Mutating a minibinder against a bacterial endonuclease

The target was a bacterial endonuclease, or possibly one domain of it. Its binding site combined a stretch of loop near the start of the chain with a helical patch bearing both nonpolar and charged side chains.

Target sequence: MKYVYLSSQYPITDEIEINDVGIILSEELDQQGRLEVNFLRIGKAFWLESHYFSYFVIEETGDRFEFKICDRCFKLLPTDIHFSGNRLKKDNIITNRPSCKLCRKKKDGVQVSRAEKKEWEAKRPQDYTSFICPICRKNLIVGISKIVLDHDHSNGKVRGWLCESCNTGIGRFDDDPEIVYKAVEWLKKGRK

Starting minibinder, 63 residues: SLESLKRVLRMLQRMLADYETYLADGIRDGDNPRIVPKIRAKVAELRQQVAAQKRAVAEAERQ

Predicted structure:
């Protein structure tokens, strides 16, 4: 499988951007000397002349390499500039976040206002009391189990307190109800 | 074409905005002293490219 990145500005459309990673679908040129490249970020193929893209060795990317592929936008980016470092777990191990700084900032979205956060923190269940997660309905003991103040990243509005597992779970689906709905349909497959 | 020149300009402006964000965040957060100078150099490069591209677009609009 041959991996490339868009290394020159594409003049015909804004859909593909500098550093977008793509896969060569076929090594056979068309009549105009172009190759068909499927770009991972958008899931769409384009016929490109070879001067718009450059090959790279995907095994030579990531932590400790000059370039890393963002796991969210699939751009090949300078590791030290575009990726935050993790806190050192062992003295000699250097690792970076899997998503680039821009994708992490986009995921953070609109933050909860200080006033709304303060209001909801005042409603936080006391430590060592029971709490029923509104999603999974499991009983928790606050302080023994972690609860998280959840908010809508599109507008900054608080939705309420959740258990850590459910908060993490909806985050895995990008806080997107349409993706969660697809997951419901998936779980129904094969049930009788 | 003018549309192609404008598309390039939009792309350069977006890259510049991203790097300016990285620079501001890096200074505010006290990022590694080796990284901030690299970001600053890239910002300077992108500013020159944006200025040049704006001139090319303006020239094409005067046709």
């Amino acid at each position: 499988m041959k991996y490339v990145y868009l290394s020159s500005q594409y003049p015909i459309t804004d859909e593909i951007e500098i550093n977008d990673v793509g896969i060569i679908l076929s090594e056979e040129l068309d009549q105009q000397g172009r190759l068909e490249v499927n770009f991972l970020r958008i899931g769409k193929a384009f016929w490109l002349e070879s001067h718009y893209f450059s090959y790279f060795v995907i095994e030579e990317t990531g932590d400790r390499f000059e370039f890393k592929i963002c796991d969210r936008c699939f751009k090949l980016l300078p590791t030290d500039i575009h990726f935050s470092g993790n806190r050192l777990k062992k003295d000699n191990i250097i690792t970076n976040r899997p998503s680039c700084k821009l994708c992490r900032k986009k995921k953070d979205g609109v933050q909860v206002s200080r006033a709304e956060k303060k209001e909801w923190e005042a409603k936080r269940p006391q430590d060592y009391t029971s709490f029923i997660c509104p999603i999974c309905r499991k009983n928790l003991i606050v302080g023994i189990s972690k609860i998280v103040l959840d908010h809508d990243h599109s507008n900054g509005k608080v939705r309420g307190w959740l258990c850590e597992s459910c908060n993490t779970g909806i985050g895995r689906f990008d806080d997107d109800p349409e993706i969660v709905y697809k997951a419901v349909e998936w779980l129904k497959k094969g049930r009788k | 074409s003018l549309e192609s020149l404008k598309r390039v300009l939009r792309m350069l402006q977006r890259m510049l905005a991203d790097y300016e964000t990285y620079l501001a965040d890096g200074i505010r957060d006290g990022d590694n002293p080796r990284i901030v100078p690299k970001i600053r150099a890239k910002v300077a490069e992108l500013r020159q490219q944006v200025a040049a591209q704006k001139r090319a677009v303006a020239e094409a609009e005067r046709q």

All structures and binding outcomes described here were computed rather than measured.

In the starting model, the early part of binder helix 1 lay along the target loop between Q9 and I18, and its later part reached target I81, H82, K101, L102 and K105. The binder's connecting loop met target K101, while helix 2 rested against target D80 and I81. Each trial mutated the best design so far, called the incumbent, and was compared with it.

1. Y22L replaced a helix 1 tyrosine that lay against target I81, H82, K101 and L102 and hydrogen-bonded to H82. The mutation was predicted to strengthen binding greatly, and the variant became the incumbent. Leucine gave up I81 and the hydrogen bond but kept the remaining packing, while binder L12 and T21 gained contacts with target Q9 and L102, respectively. A smaller nonpolar side chain probably let the whole helix settle more snugly.

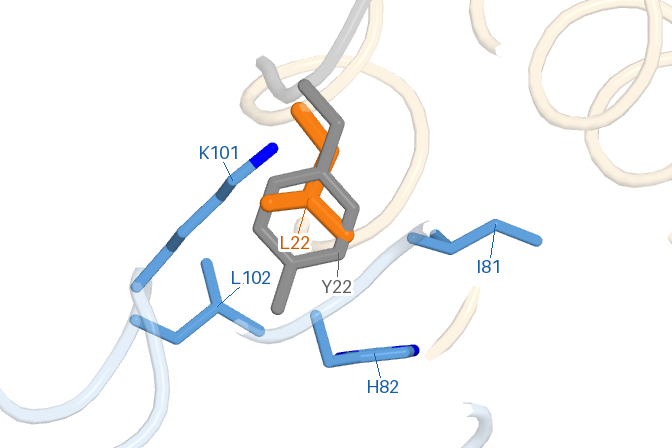
Y22L beside target I81, H82, K101 and L102, with the old side chain gray, the new one orange and target residues blue. The close-ups each come from a single predicted structure, whose polar contacts are dashed; the discussion ignores those that don't recur across predictions.

2. L22W put tryptophan in place of the leucine nestled against target H82, K101 and L102. This variant came out far behind in the prediction, so leucine stayed. No reliable bound arrangement emerged from which to read contacts, but the double ring was plausibly too bulky for the space.

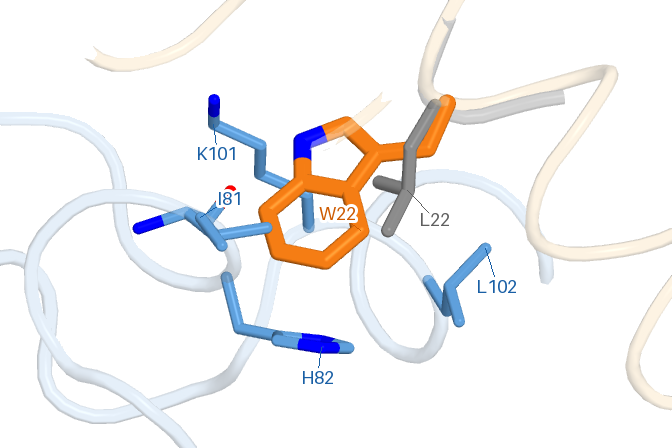
L22W overlaid on the earlier design's pose, with target I81, H82, K101 and L102.

3. D25L removed a helix 1 aspartate that formed a salt bridge with target K105. The change was predicted to be harmless but offered no gain, and it was not kept. Leucine only grazed target K101, and binder R28 no longer sat near the similarly charged target K105. Relief of that repulsion may have offset the lost bridge, or the bridge may have contributed little.

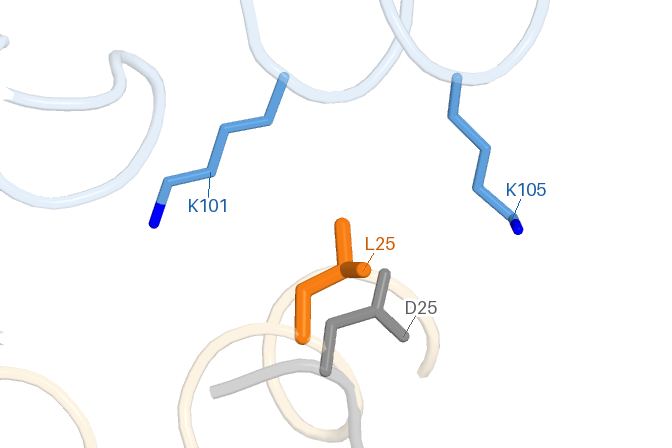
D25L with target K101 and K105.

4. L22P exchanged the leucine contacting target H82, K101 and L102 for proline. Binding was predicted to weaken sharply, and the incumbent stood. The binder could not be placed on the target with confidence. Proline lacks the backbone hydrogen that helical hydrogen bonding requires, so it probably distorted helix 1 at the interface.

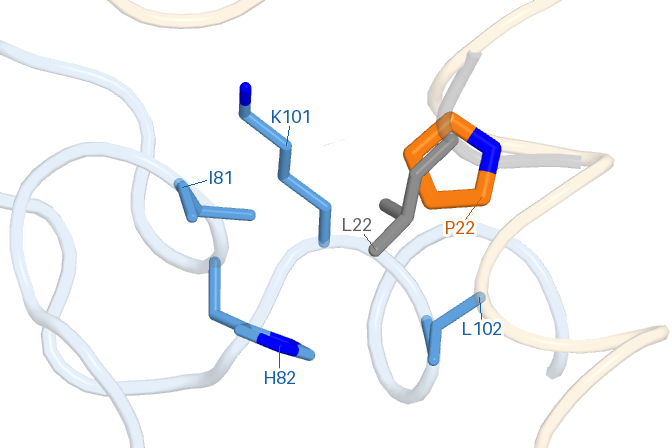
L22P superimposed on the earlier design's pose, near target I81, H82, K101 and L102.

5. K42R swapped one positive residue for another at a helix 2 position with no stable target contact. The variant came out level in the prediction and was set aside. Arginine found no lasting partner either, which likely explained the lack of effect.

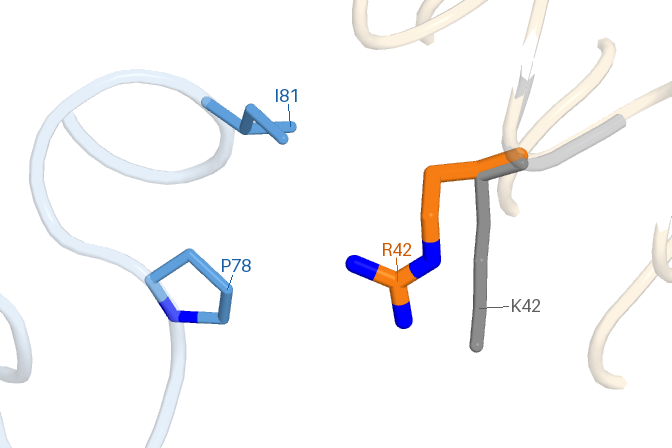
K42R with target P78 and I81.

6. K38L replaced a helix 2 lysine that made a salt bridge with target D80 and leaned on target I81. The mutation was predicted to be harmful, and lysine was retained. Leucine still touched I81 but could not pair with D80, suggesting that nonpolar contact alone did not make up for the charge.

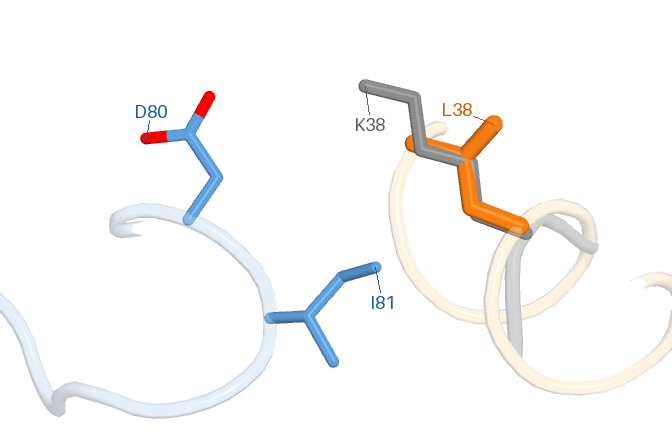
K38L beside target D80 and I81.

7. K38V substituted a short, branched valine for the same lysine, the partner of target D80 and I81. It came out behind in the prediction and was dropped. Valine lost the salt bridge and scarcely reached I81, and the bridge between binder D31 and target K101 also disappeared. As with leucine, the missing positive charge was a likely cause.

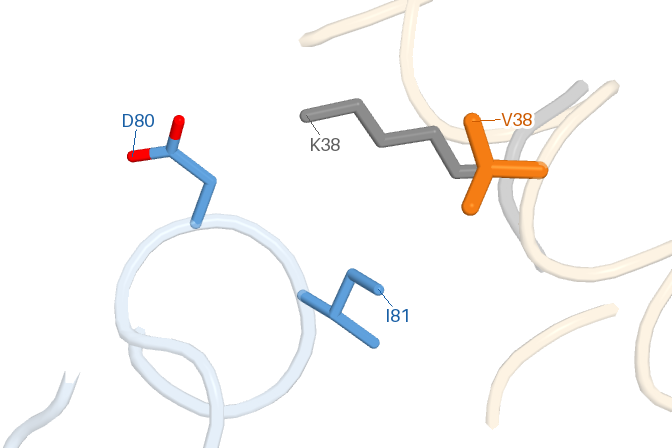
K38V beside target D80 and I81.

8. I39R introduced arginine where a helix 2 isoleucine rested on target I81. This was predicted to weaken binding, so isoleucine remained. Arginine kept the contact and added a hydrogen bond to the I81 backbone, but it also brought a positive charge close to target K101. That repulsion, perhaps with the cost of drawing a charged group out of water, may have outweighed the new bond.

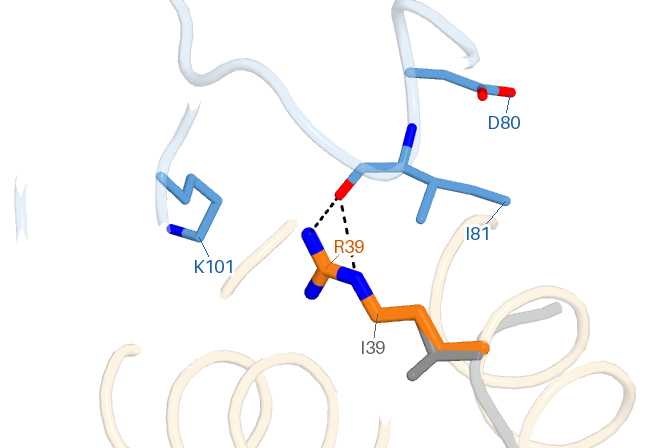
I39R with target D80, I81 and K101.

9. Y19S and K38A were made together. Binder Y19, in helix 1, had packed against and hydrogen-bonded to target H82, while K38 had engaged target D80 and I81. The pair was predicted to be very harmful and was discarded. Neither small replacement held a steady contact, and binder D31 lost its bridge to target K101. Removing support from both helices probably caused the drop, although the share due to Y19S was not isolated.

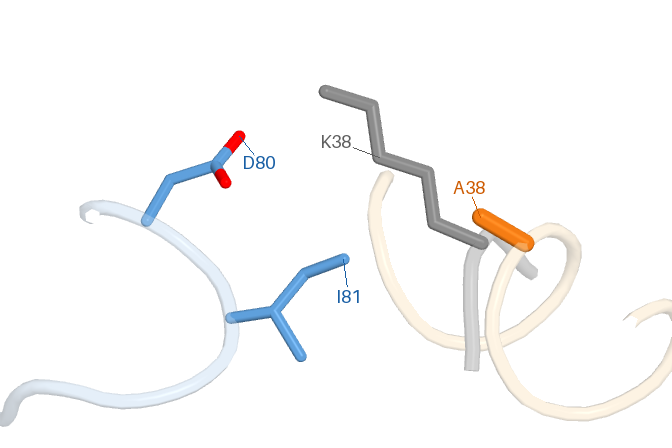
K38A, one of the paired mutations, with target D80 and I81.

10. R7V changed a helix 1 arginine that lay along target I12 and T13 and hydrogen-bonded to the I12 backbone. The variant came out ahead in the prediction and became the incumbent. Valine lost that bond but fitted against target P11, I12, T13 and D14. Binder R14 also gained packing, a salt bridge and a backbone hydrogen bond with target D14. The compact side chain seemed to suit the loop and may have left room for R14 to engage it.

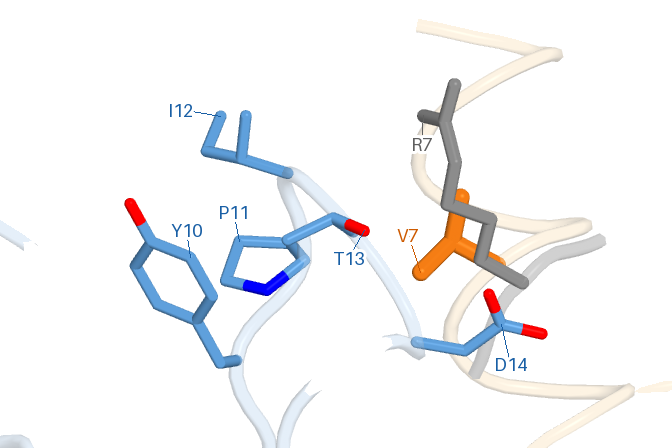
R7V along target Y10, P11, I12, T13 and D14.

11. V7Y and M11R enlarged two helix 1 residues, the valine touching target P11 through D14 and a methionine that by then lay against target E17. Together they were predicted to weaken binding, and neither was kept. Tyrosine contacted target I12, T13 and D14 but lost P11. Arginine hydrogen-bonded to target Q9 and the backbones of Y10 and T13, and pressed against Y10, D14 and E17. Meanwhile, binder R14 lost its packing and salt bridge with target D14. Crowding was a plausible cause, but neither mutation could be blamed individually.

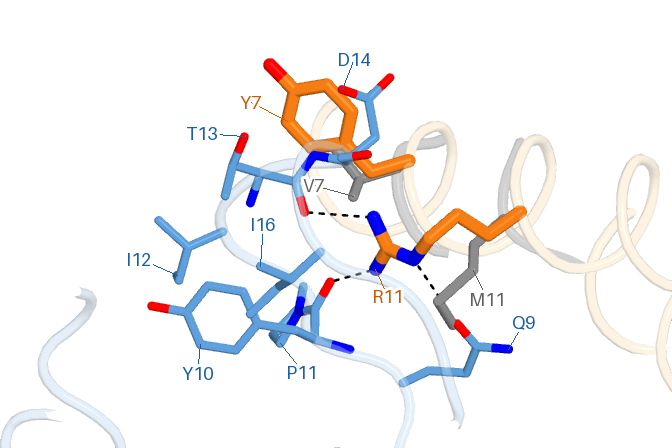
V7Y and M11R with target Q9 through D14 and I16.

12. M15E placed glutamate at a helix 1 position where methionine touched target I18. Predicted binding was essentially unchanged, and the incumbent kept its methionine. Glutamate only brushed target Q9 and I18, so the methionine's packing apparently mattered little in this setting.

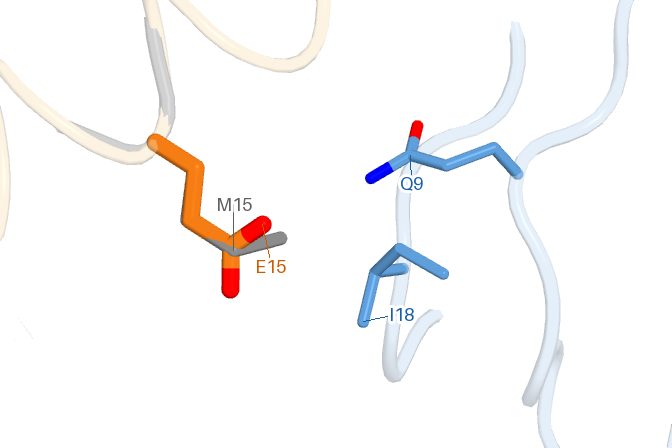
M15E near target Q9 and I18.

13. S4E altered a serine early in helix 1 that touched target P11 and hydrogen-bonded to its backbone. The prediction put the variant about even with the incumbent, which stayed. Glutamate lost the bond but lay against both P11 and I12 of the target, possibly a fair exchange.

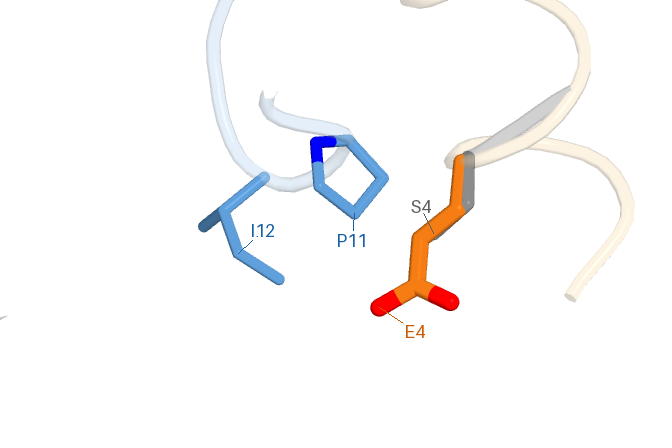
S4E with target P11 and I12.

14. D25K reversed the charge of the aspartate paired with target K105. It was predicted to be severely harmful and was rejected. The model gave no trustworthy placement for the binder, but repulsion from target K105 and nearby K101 was a reasonable explanation. Since leucine had been tolerated here, avoiding a positive charge seemed more important than keeping the salt bridge.

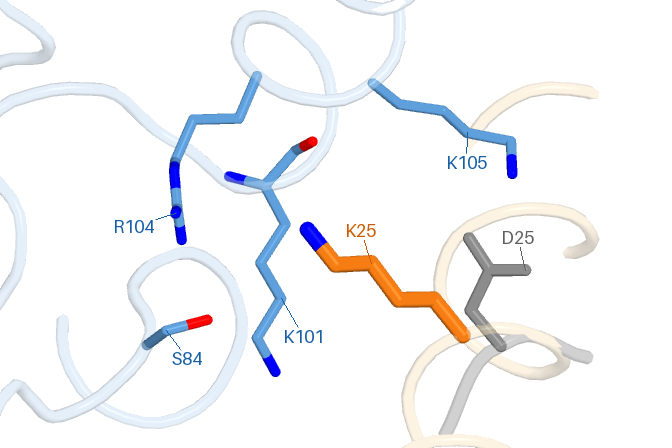
D25K overlaid on the earlier design's pose, with target S84, K101, R104 and K105.

15. M11G and M15E replaced the helix 1 methionines that contacted target E17 and I18, respectively. The combination was predicted to be helpful, and both mutations entered the incumbent. The backbone of G11 and the new E15 each hydrogen-bonded to target Q9, and E15 also packed against I18. Binder R14 gained packing on target E17 while losing its packing and backbone hydrogen bond with target D14. Because M15E alone had made no difference, glycine appeared necessary for the gain, whether by itself or with glutamate. Removing the side chain may have let the helix approach Q9 more closely.

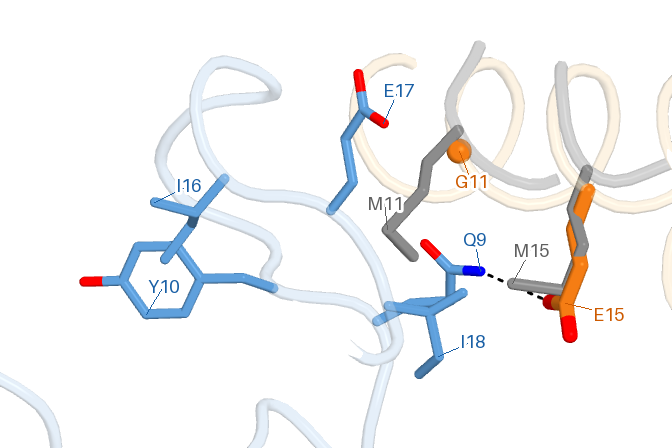
M11G and M15E with target Q9, Y10, I16, E17 and I18.

16. L22D put aspartate in place of the leucine seated against target H82, K101 and L102. In the prediction it fell far behind, leaving the incumbent unchanged. Aspartate made only glancing contact with those residues. Despite the neighboring target lysine, this spot appeared to need nonpolar packing that a short, charged side chain could not supply.

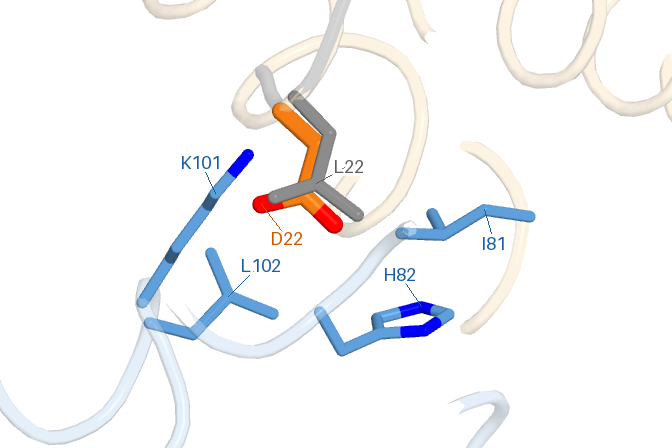
L22D beside target I81, H82, K101 and L102.

17. I35V trimmed a carbon from a helix 2 isoleucine that rested on target D80 and I81. The mutation was predicted to be harmless, with no advantage, and was not adopted. Valine preserved both contacts, so the extra carbon was probably dispensable.

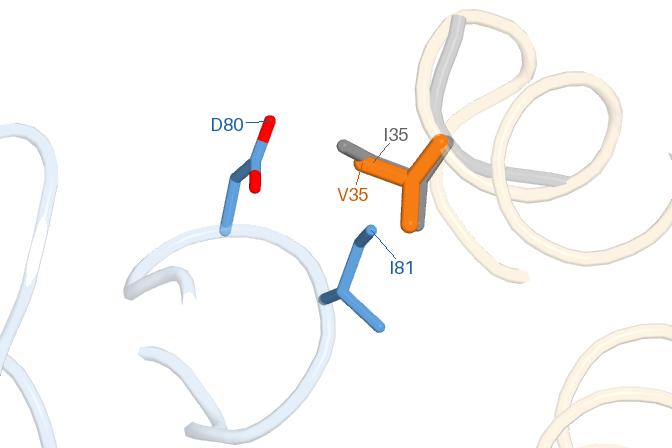
I35V with target D80 and I81.

18. S4E and D18E changed two helix 1 residues, the serine bonded to the backbone of target P11 and an aspartate lying against target L102. The pair left predicted binding about the same and was not carried forward. Binder E4 again traded its hydrogen bond for contact with target I12 alongside P11. Binder E18 still touched L102 and reached a salt bridge with target K75, but it also approached the negative target E17. These gains and costs may have cancelled.

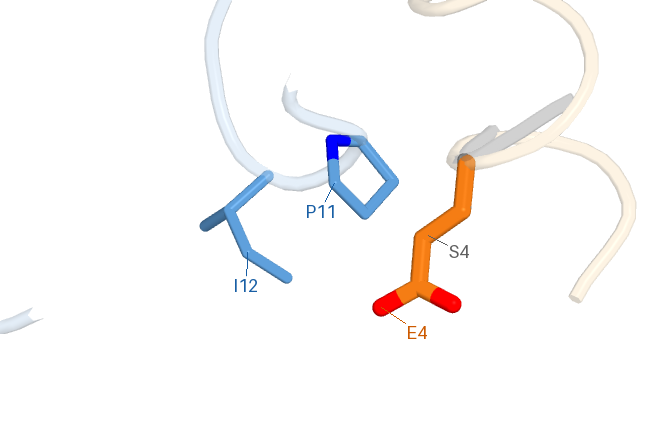
S4E, one of the paired mutations, with target P11 and I12.

The best design overall was the incumbent from trial 15, carrying R7V, M11G, M15E and Y22L. It came out far ahead of the starting design in the prediction, with a confidently modelled interface.

Final sequence: SLESLKVVLRGLQRELADYETLLADGIRDGDNPRIVPKIRAKVAELRQQVAAQKRAVAEAERQ

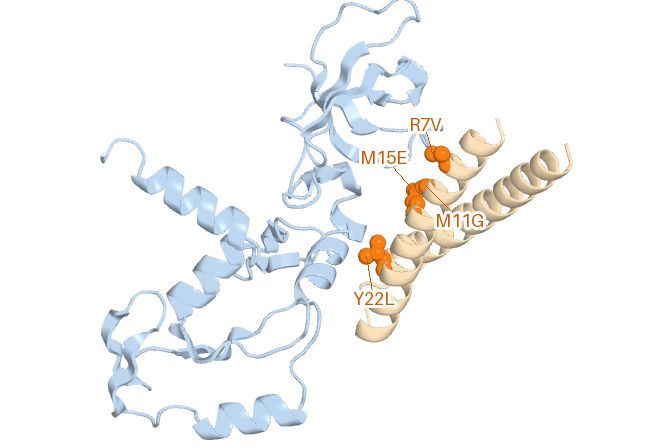
The whole final complex, with the target pale blue, the binder pale orange and side chains that differ from the start shown as orange spheres.

Against the target's helical patch, the predictions favored a medium-sized nonpolar residue at binder position 22, with leucine fitting against target H82, K101 and L102. They also favored a positive K38 opposite target D80 and a nonpolar I39 on target I81. Binder Y19 supplied packing and a hydrogen bond to target H82, though it was never tested alone. Along the target loop, the preferred binder had a compact valine at 7 and glycine at 11 together with glutamate at 15, while its R10 and R14 paired with the loop's acidic residues. Binder positions 4, 18, 35 and 42 tolerated the substitutions tried.

The predictions disfavored large rings, proline or aspartate at binder position 22, positive charge at 25 or 39, loss of the charge at 38, and bulky residues at 7 and 11 together. Overall, they favored close fit and compatible charges over simply adding hydrogen bonds.